The target is an mRNA interferase from Campylobacterota, shown here as a sequence that may be one domain of it.

Target sequence: MHFNIYWANLSPVVGREQAGHRPVLVISNDIENQMDIVTVIPVTSRKTGRKVYPNEVLFTLNGKEAILLCHQVRTISKQRLDKKISLLDPKLQQKVIDVLCMRFM

Starting design, a 75-residue minibinder: GKSKEEVIKEAAEKAVKAYERLAGRPVSEKDKKAAVKYLKLYPSAKEIKRNLLQILLFFYTMVKDGSFAKIILNN

This is the structural model for those sequences.
Amino acid sequence: MHFNIYWANLSPVVGREQAGHRPVLVISNDIENQMDIVTVIPVTSRKTGRKVYPNEVLFTLNGKEAILLCHQVRTISKQRLDKKISLLDPKLQQKVIDVLCMRFM
Amino acid sequence: GKSKEEVIKEAAEKAVKAYERLAGRPVSEKDKKAAVKYLKLYPSAKEIKRNLLQILLFFYTMVKDGSFAKIILNN
Repeated sequence: MHFNIYWANLSPVVGREQAGHRPVLVISNDIENQMDIVTVIPVTSRKTGRKVYPNEVLFTLNGKEAILLCHQVRTISKQRLDKKISLLDPKLQQKVIDVLCMRFM
Repeated sequence: GKSKEEVIKEAAEKAVKAYERLAGRPVSEKDKKAAVKYLKLYPSAKEIKRNLLQILLFFYTMVKDGSFAKIILNN
């Protein structure tokens, strides 16, 4: 699960959170993933002209540019995870952690 | 060196202080108790120290979402 991208059902949501059936990155580790929950980051497609902010990570998903919305990290039930899509490029895994953890530095 | 129990106490205190500083709200006594139980899942003091940022992130996210004590104390 760790650093793998899955389809997920994120409804219902509160406020400006990403909702609906969409890809998510699981960032919780093997210890945390033994529970009934996972910690995830929603993925959105990168439309032409979309700026990538410092609290986001640009990557490629299925040959198309996509963005990890690191500021929208949340916990969800494992039951919300559907099919596995792919492993996040290992070169980006540390960058994601660094962006998520900047607030603790 | 420090015992695993001492390292757990220190890590829990760091996680609580980080949440209170960032969220501006106190951590409940139930969530503090859950922090100790969660940290005992790590196999050693070394693994707790190695994973401190992941621990702070997980604690912050779960407490903010209102899920931490519910999940940890029931598992």

Structures and outcomes alike are computed, not measured: each mutant is judged by how well its modelled complex with the target holds together.

The first mutant carries L41V, a substitution in the binder's helix 2. It is expected to hurt binding badly compared with the incumbent, which is still the starting design. There, L41 packs against the target's I31; with V41 the model finds no reliable placement for the binder. Valine is smaller, so it probably fills the space beside I31 less well. The incumbent stays.

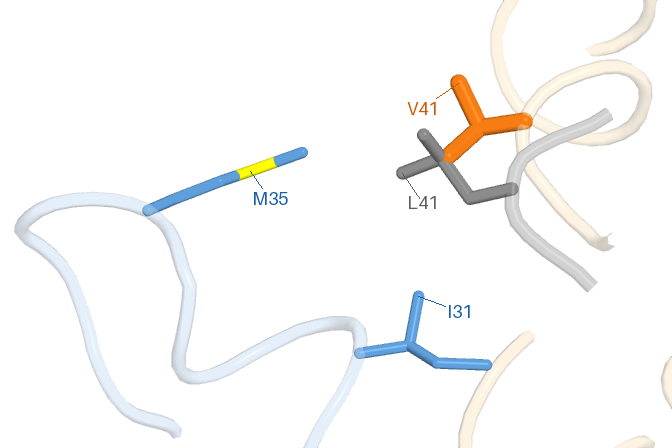
L41V on the binder, with the target's I31 and M35; the old side chain is gray, the new one orange and the target's residues blue. These views use one predicted model apiece and draw its polar contacts as dashes; the description keeps to bonds found in a majority of the models.

The next mutant changes the same residue, this time with L41Q. It too underperforms in silico by a wide margin, and the starting design remains the incumbent. The leucine's contact with the target's I31 gives way to a complex the model cannot settle. Glutamine is close to leucine in size but polar, which is a likely handicap against a greasy isoleucine.

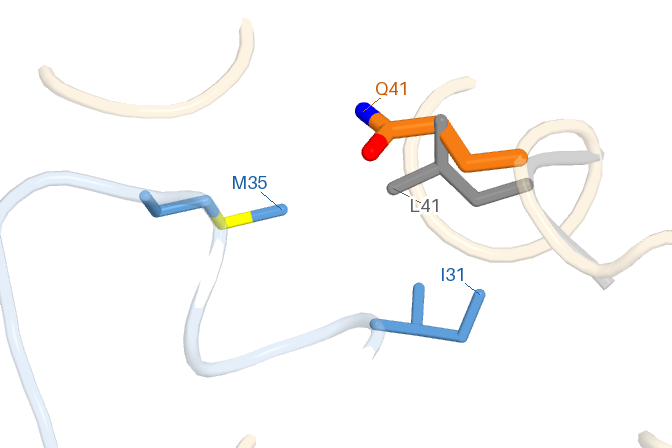
L41Q on the binder, beside the target's I31 and M35.

K2L and L56F are made together, the first in the binder's N-terminal loop and the second in helix 3. Predicted binding is much weaker, and neither substitution is kept. K2 has no steady contact with the target, whereas L56 packs on the target's F104. Both new residues sit in a complex with no trustworthy pose. The larger phenylalanine may crowd F104, but the pair was never separated, so the blame can't be assigned.

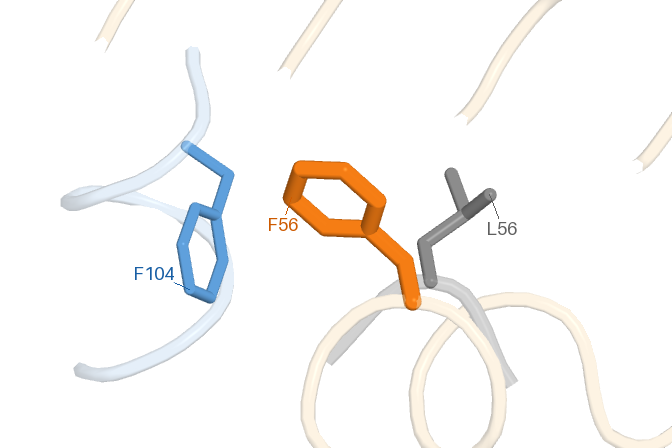
L56F on the binder, next to the target's F104.

D65L replaces an acidic residue in helix 3. The mutant is expected to hurt binding severely, so the incumbent is unchanged. In the starting design, the side chain of D65 hydrogen-bonds to the target's T75, reaching both its backbone and its side chain. Leucine can form neither bond, which probably explains much of the loss; the model no longer commits to a pose.

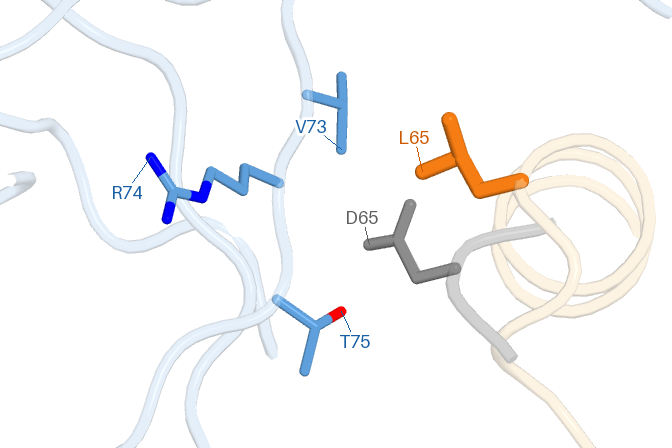
D65L on the binder, with the target's V73, R74 and T75.

L41Y returns to helix 2 with a larger, aromatic side chain. Predicted binding is weaker, though the drop is not as steep as with valine or glutamine at this position, and L41 stays. The tyrosine still touches the target, but its contact moves from I31 to M35. The ring is probably too bulky to sit where leucine does.

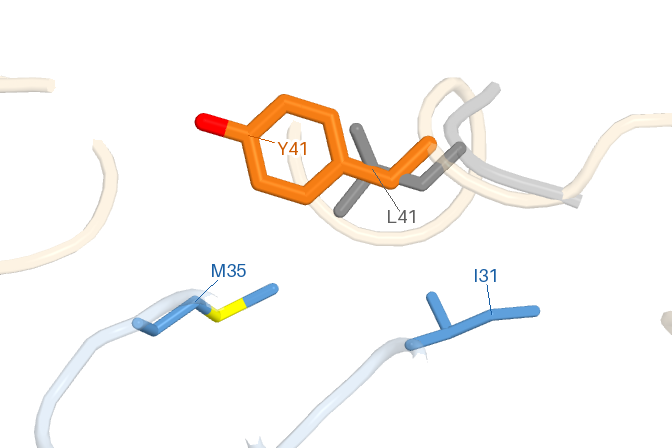
L41Y on the binder, with the target's I31 and M35.

F58L trims an aromatic residue in the middle of helix 3. This mutant outperforms the starting design in silico and becomes the incumbent. F58 packs on the target's E32, M35 and I37, while L58 keeps only E32. Elsewhere, Y38 trades its contacts with E32 for packing on I31, N51 gains a hydrogen bond to N29, L52 reaches M105, and A18 loses F104. The contacts at position 58 itself don't explain the gain; a slight resettling of the binder may.

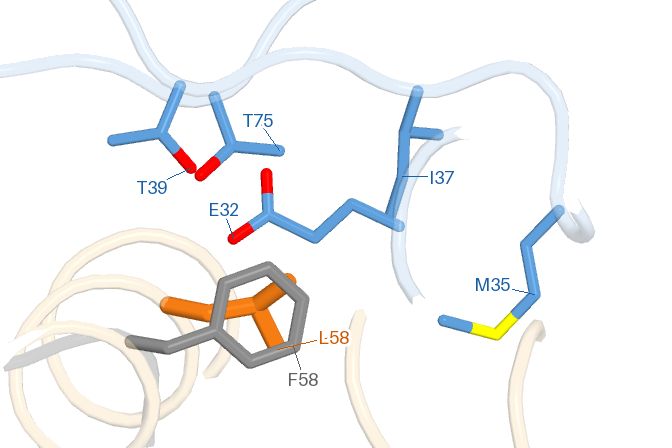
F58L on the binder, with the target's E32, M35 and I37 among the residues drawn.

Y60L, also in helix 3, removes another aromatic ring. Here predicted binding is far weaker, and the F58L design remains the incumbent. Y60 packs on the target's F104, and once it is leucine the model loses confidence in the whole arrangement. Leucine is greasy enough for this spot, so what is missing is probably the tyrosine's flat ring, a good partner for another aromatic residue.

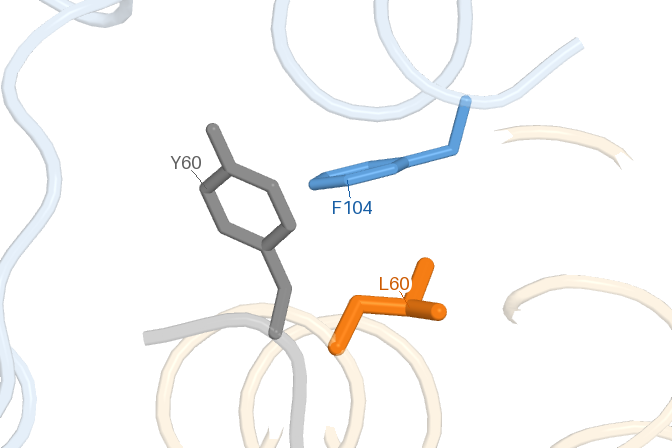
Y60L on the binder, facing the target's F104.

L57Y makes the opposite kind of change one turn earlier in the same helix. It is expected to hurt binding badly and is dropped. In the incumbent, L57 packs on the target's L100 and F104; with tyrosine there, no dependable pose emerges. The likely reason is size, since a bulky ring has to fit where a compact leucine already touches two residues.

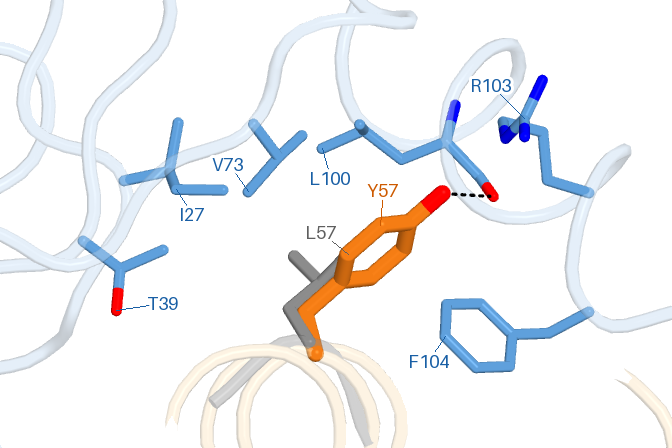
L57Y on the binder, with the target's L100 and F104 among the residues drawn.

R21K keeps the positive charge at a helix 1 position. Even so, the mutant underperforms the incumbent by a large margin in silico, and R21 is retained. The arginine's side chain hydrogen-bonds to the backbone of the target's R103, while K21 makes no lasting contact. Packing by L41 on I31 and by L52 on M105 also disappears, although A18 regains F104 and Y38 regains E32. Charge alone is apparently not enough here; the lost hydrogen bond is the likelier cause.

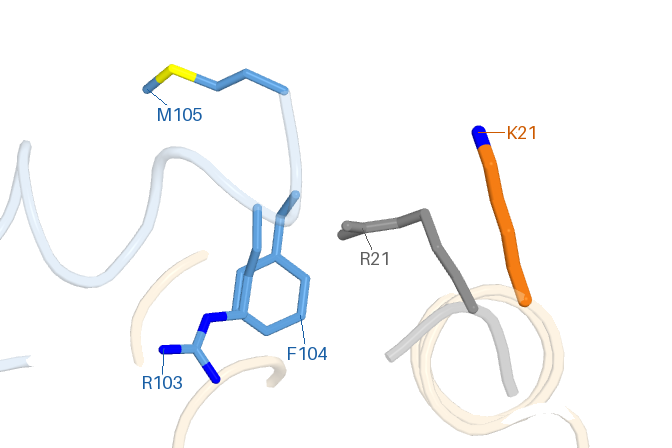
R21K on the binder, near the target's R103, F104 and M105.

A18N and L56A come as a pair, one in helix 1 and one in helix 3. Predicted binding is stronger, and both substitutions are carried forward in a new incumbent. A18 only grazes the target's F104, whereas the side chain of N18 hydrogen-bonds to that residue's backbone. L56 packs on M105, and A56 makes only marginal contact with F104 and M105. R21 switches its hydrogen bond from the backbone of R103 to that of M105, while L22 loses R103 and L52 loses M105. The new polar contact plausibly helps, but the two substitutions were not tested apart, so neither earns the credit alone.

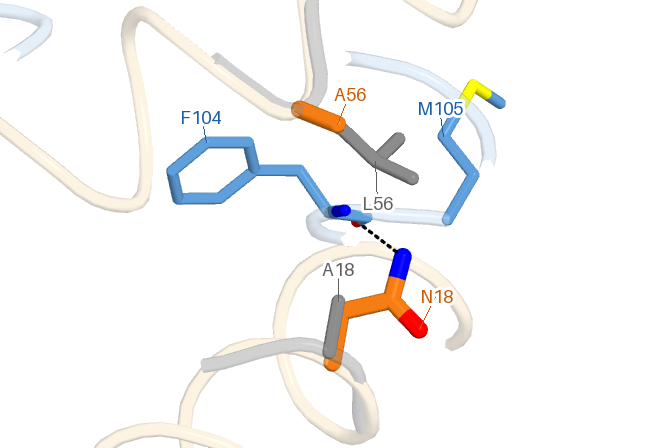
A18N and L56A on the binder, with the target's F104 and M105.

K14E and Y38R are likewise combined, in helices 1 and 2. The result is a sharp predicted loss, and the incumbent stands. K14 lies at the edge of the target's M105, and Y38 packs on I31 and M35. Neither new residue has a pose worth trusting. Arginine gives up tyrosine's ring beside two greasy residues, a possible reason, but the contacts cannot say which substitution does the damage.

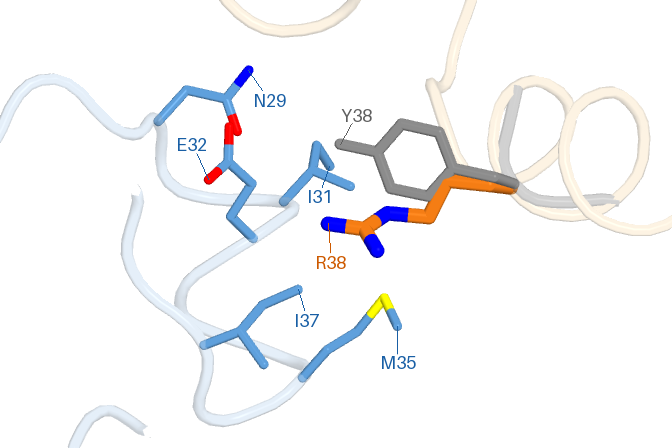
Y38R laid onto the earlier design's pose, with the target's I31, E32 and M35 among the residues drawn.

L58Y puts an aromatic residue back at position 58. The mutant is expected to hurt binding severely, so L58 stays. The leucine packs on the target's E32, and with tyrosine the model reaches no convincing complex. Since swapping phenylalanine for leucine was predicted to help here, a bulky ring appears to be a poor fit at this position.

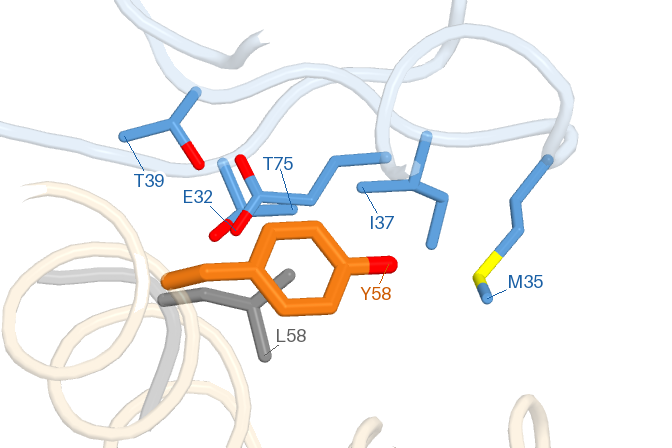
L58Y on the binder, with the target's E32, M35 and I37 among the residues drawn.

R21V tests a short, greasy side chain in helix 1. Predicted binding is weaker than the incumbent's, and the arginine is kept. R21 now hydrogen-bonds to the backbone of the target's M105, and V21 has no stable contact to replace that. Valine's side chain cannot hydrogen-bond, which probably accounts for the loss.

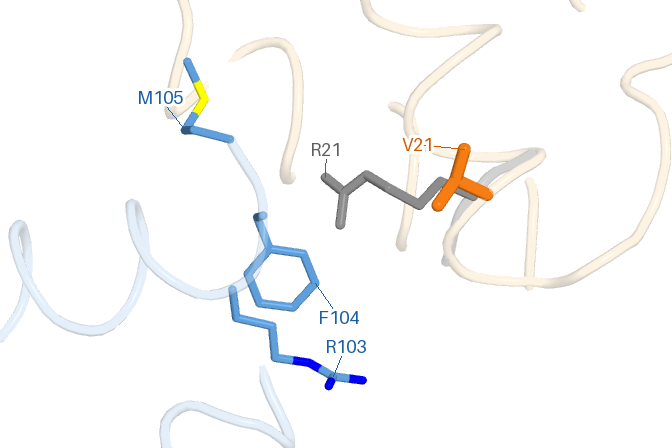
R21V on the binder, near the target's R103, F104 and M105.

R21M offers a longer greasy side chain at the same place. It also underperforms in silico, and the incumbent does not change. Once more the hydrogen bond to the backbone of M105 goes, with no steady contact in return. Restoring length without hydrogen-bonding ability does not appear to be enough.

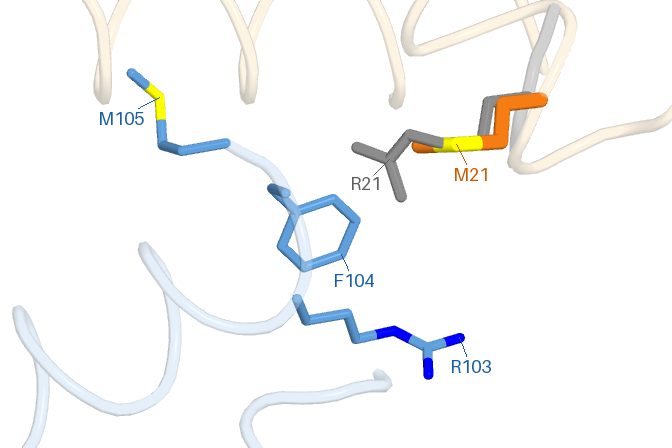
R21M on the binder, near the target's R103, F104 and M105.

L41V and Y42F are introduced together, at the end of helix 2 and in the loop that follows. Predicted binding is much weaker, and both are discarded. L41 packs on the target's I31 and M35, but V41 keeps only I31. Y42 packs on I31 and hydrogen-bonds to N29; F42 keeps the packing and, lacking a hydroxyl, loses the bond. Either loss could matter, and this pair doesn't separate them.

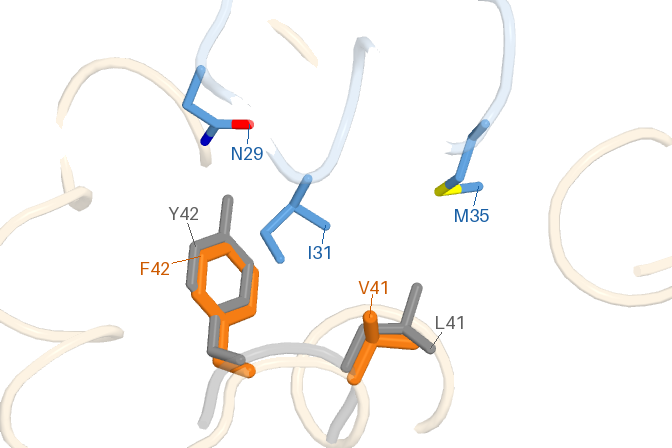
L41V and Y42F on the binder, with the target's N29, I31 and M35.

I71E places a negative charge in helix 4. The mutant is expected to hurt binding, and I71 stays. The contacts offer little explanation: residue 71 only skims the target's M35 before and after, and L57 even gains packing on V73. An acidic group beside a greasy methionine is a plausible but unproven culprit.

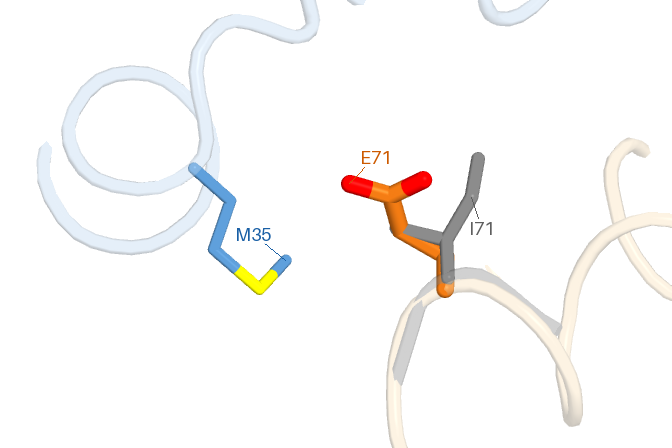
I71E on the binder, beside the target's M35.

L52F enlarges a side chain in helix 3. It fares far worse than the incumbent in silico and is not kept. L52 hardly meets the target's M105, while F52 packs on it properly. The contact improves as the prediction falls, so the contacts don't explain this result; the larger ring may disturb something they don't show.

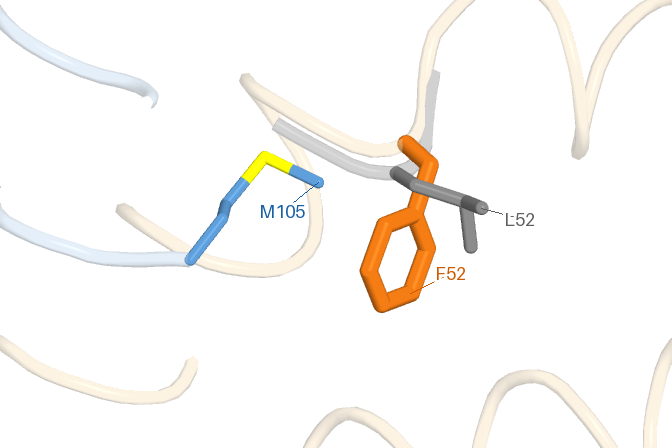
L52F on the binder, with the target's M105.

L58R brings a long, positively charged side chain to position 58. Predicted binding is stronger, and the mutant becomes the incumbent. L58 packs only on the target's E32. R58 forms a salt bridge with E32, hydrogen-bonds to its backbone and to T39, and packs on I37 and T75 as well. Y38 and Y42 now hydrogen-bond to E32, while Y38 and L41 lose their packing on I31 and Y42 its bond to N29. The likely reason is charge: arginine is a natural partner for an acidic residue.

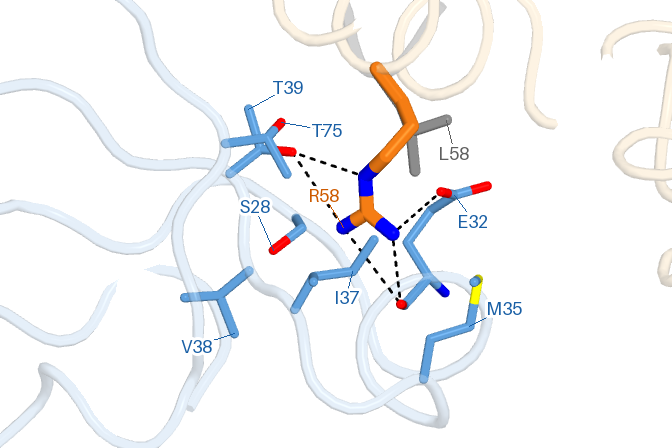
L58R on the binder, with the target's E32, I37, T39 and T75 among the residues drawn.

That mutant is the best design overall. It differs from the start by A18N, L56A and F58R, and its predicted improvement over the start is large.

Final design: GKSKEEVIKEAAEKAVKNYERLAGRPVSEKDKKAAVKYLKLYPSAKEIKRNLLQIALRFYTMVKDGSFAKIILNN

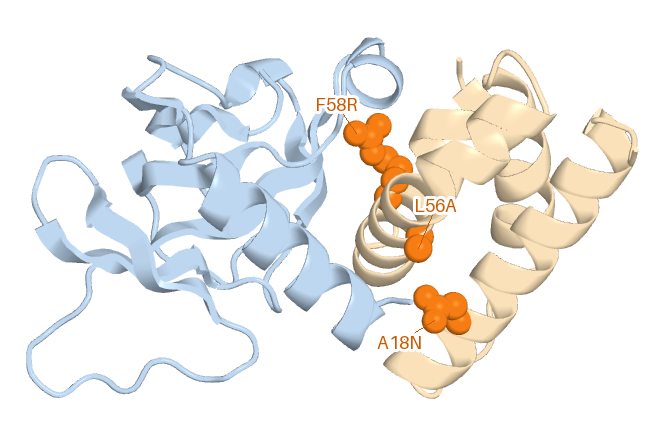
The whole final complex, with the target in pale blue, the binder in pale orange and the side chains that differ from the start as orange spheres.

For this target, the predictions favor a binder whose helix 3 carries most of the interface. Position 58 faces E32 and is best served by arginine; leucine is second, and aromatic rings there are best avoided. Near F104, the predictions favor leucine at 57 and tyrosine at 60, and exchanging either type for the other is costly. Position 52 should stay leucine, even though phenylalanine makes more contact.

In helix 1, position 21 calls for arginine, which reaches the target's backbone near its C-terminal end; lysine, valine and methionine all lose that bond. Asparagine at 18 with alanine at 56 is favored as a pair, with the separate contributions unknown. In helix 2, leucine at 41 outdoes valine, glutamine and tyrosine, though those comparisons predate R58, after which L41 no longer packs on I31. Aspartate at 65 is preferred to leucine, and isoleucine at 71 to glutamate. Keeping K14, Y38 and Y42 is the cautious choice, since they were changed only in combinations that failed in the model.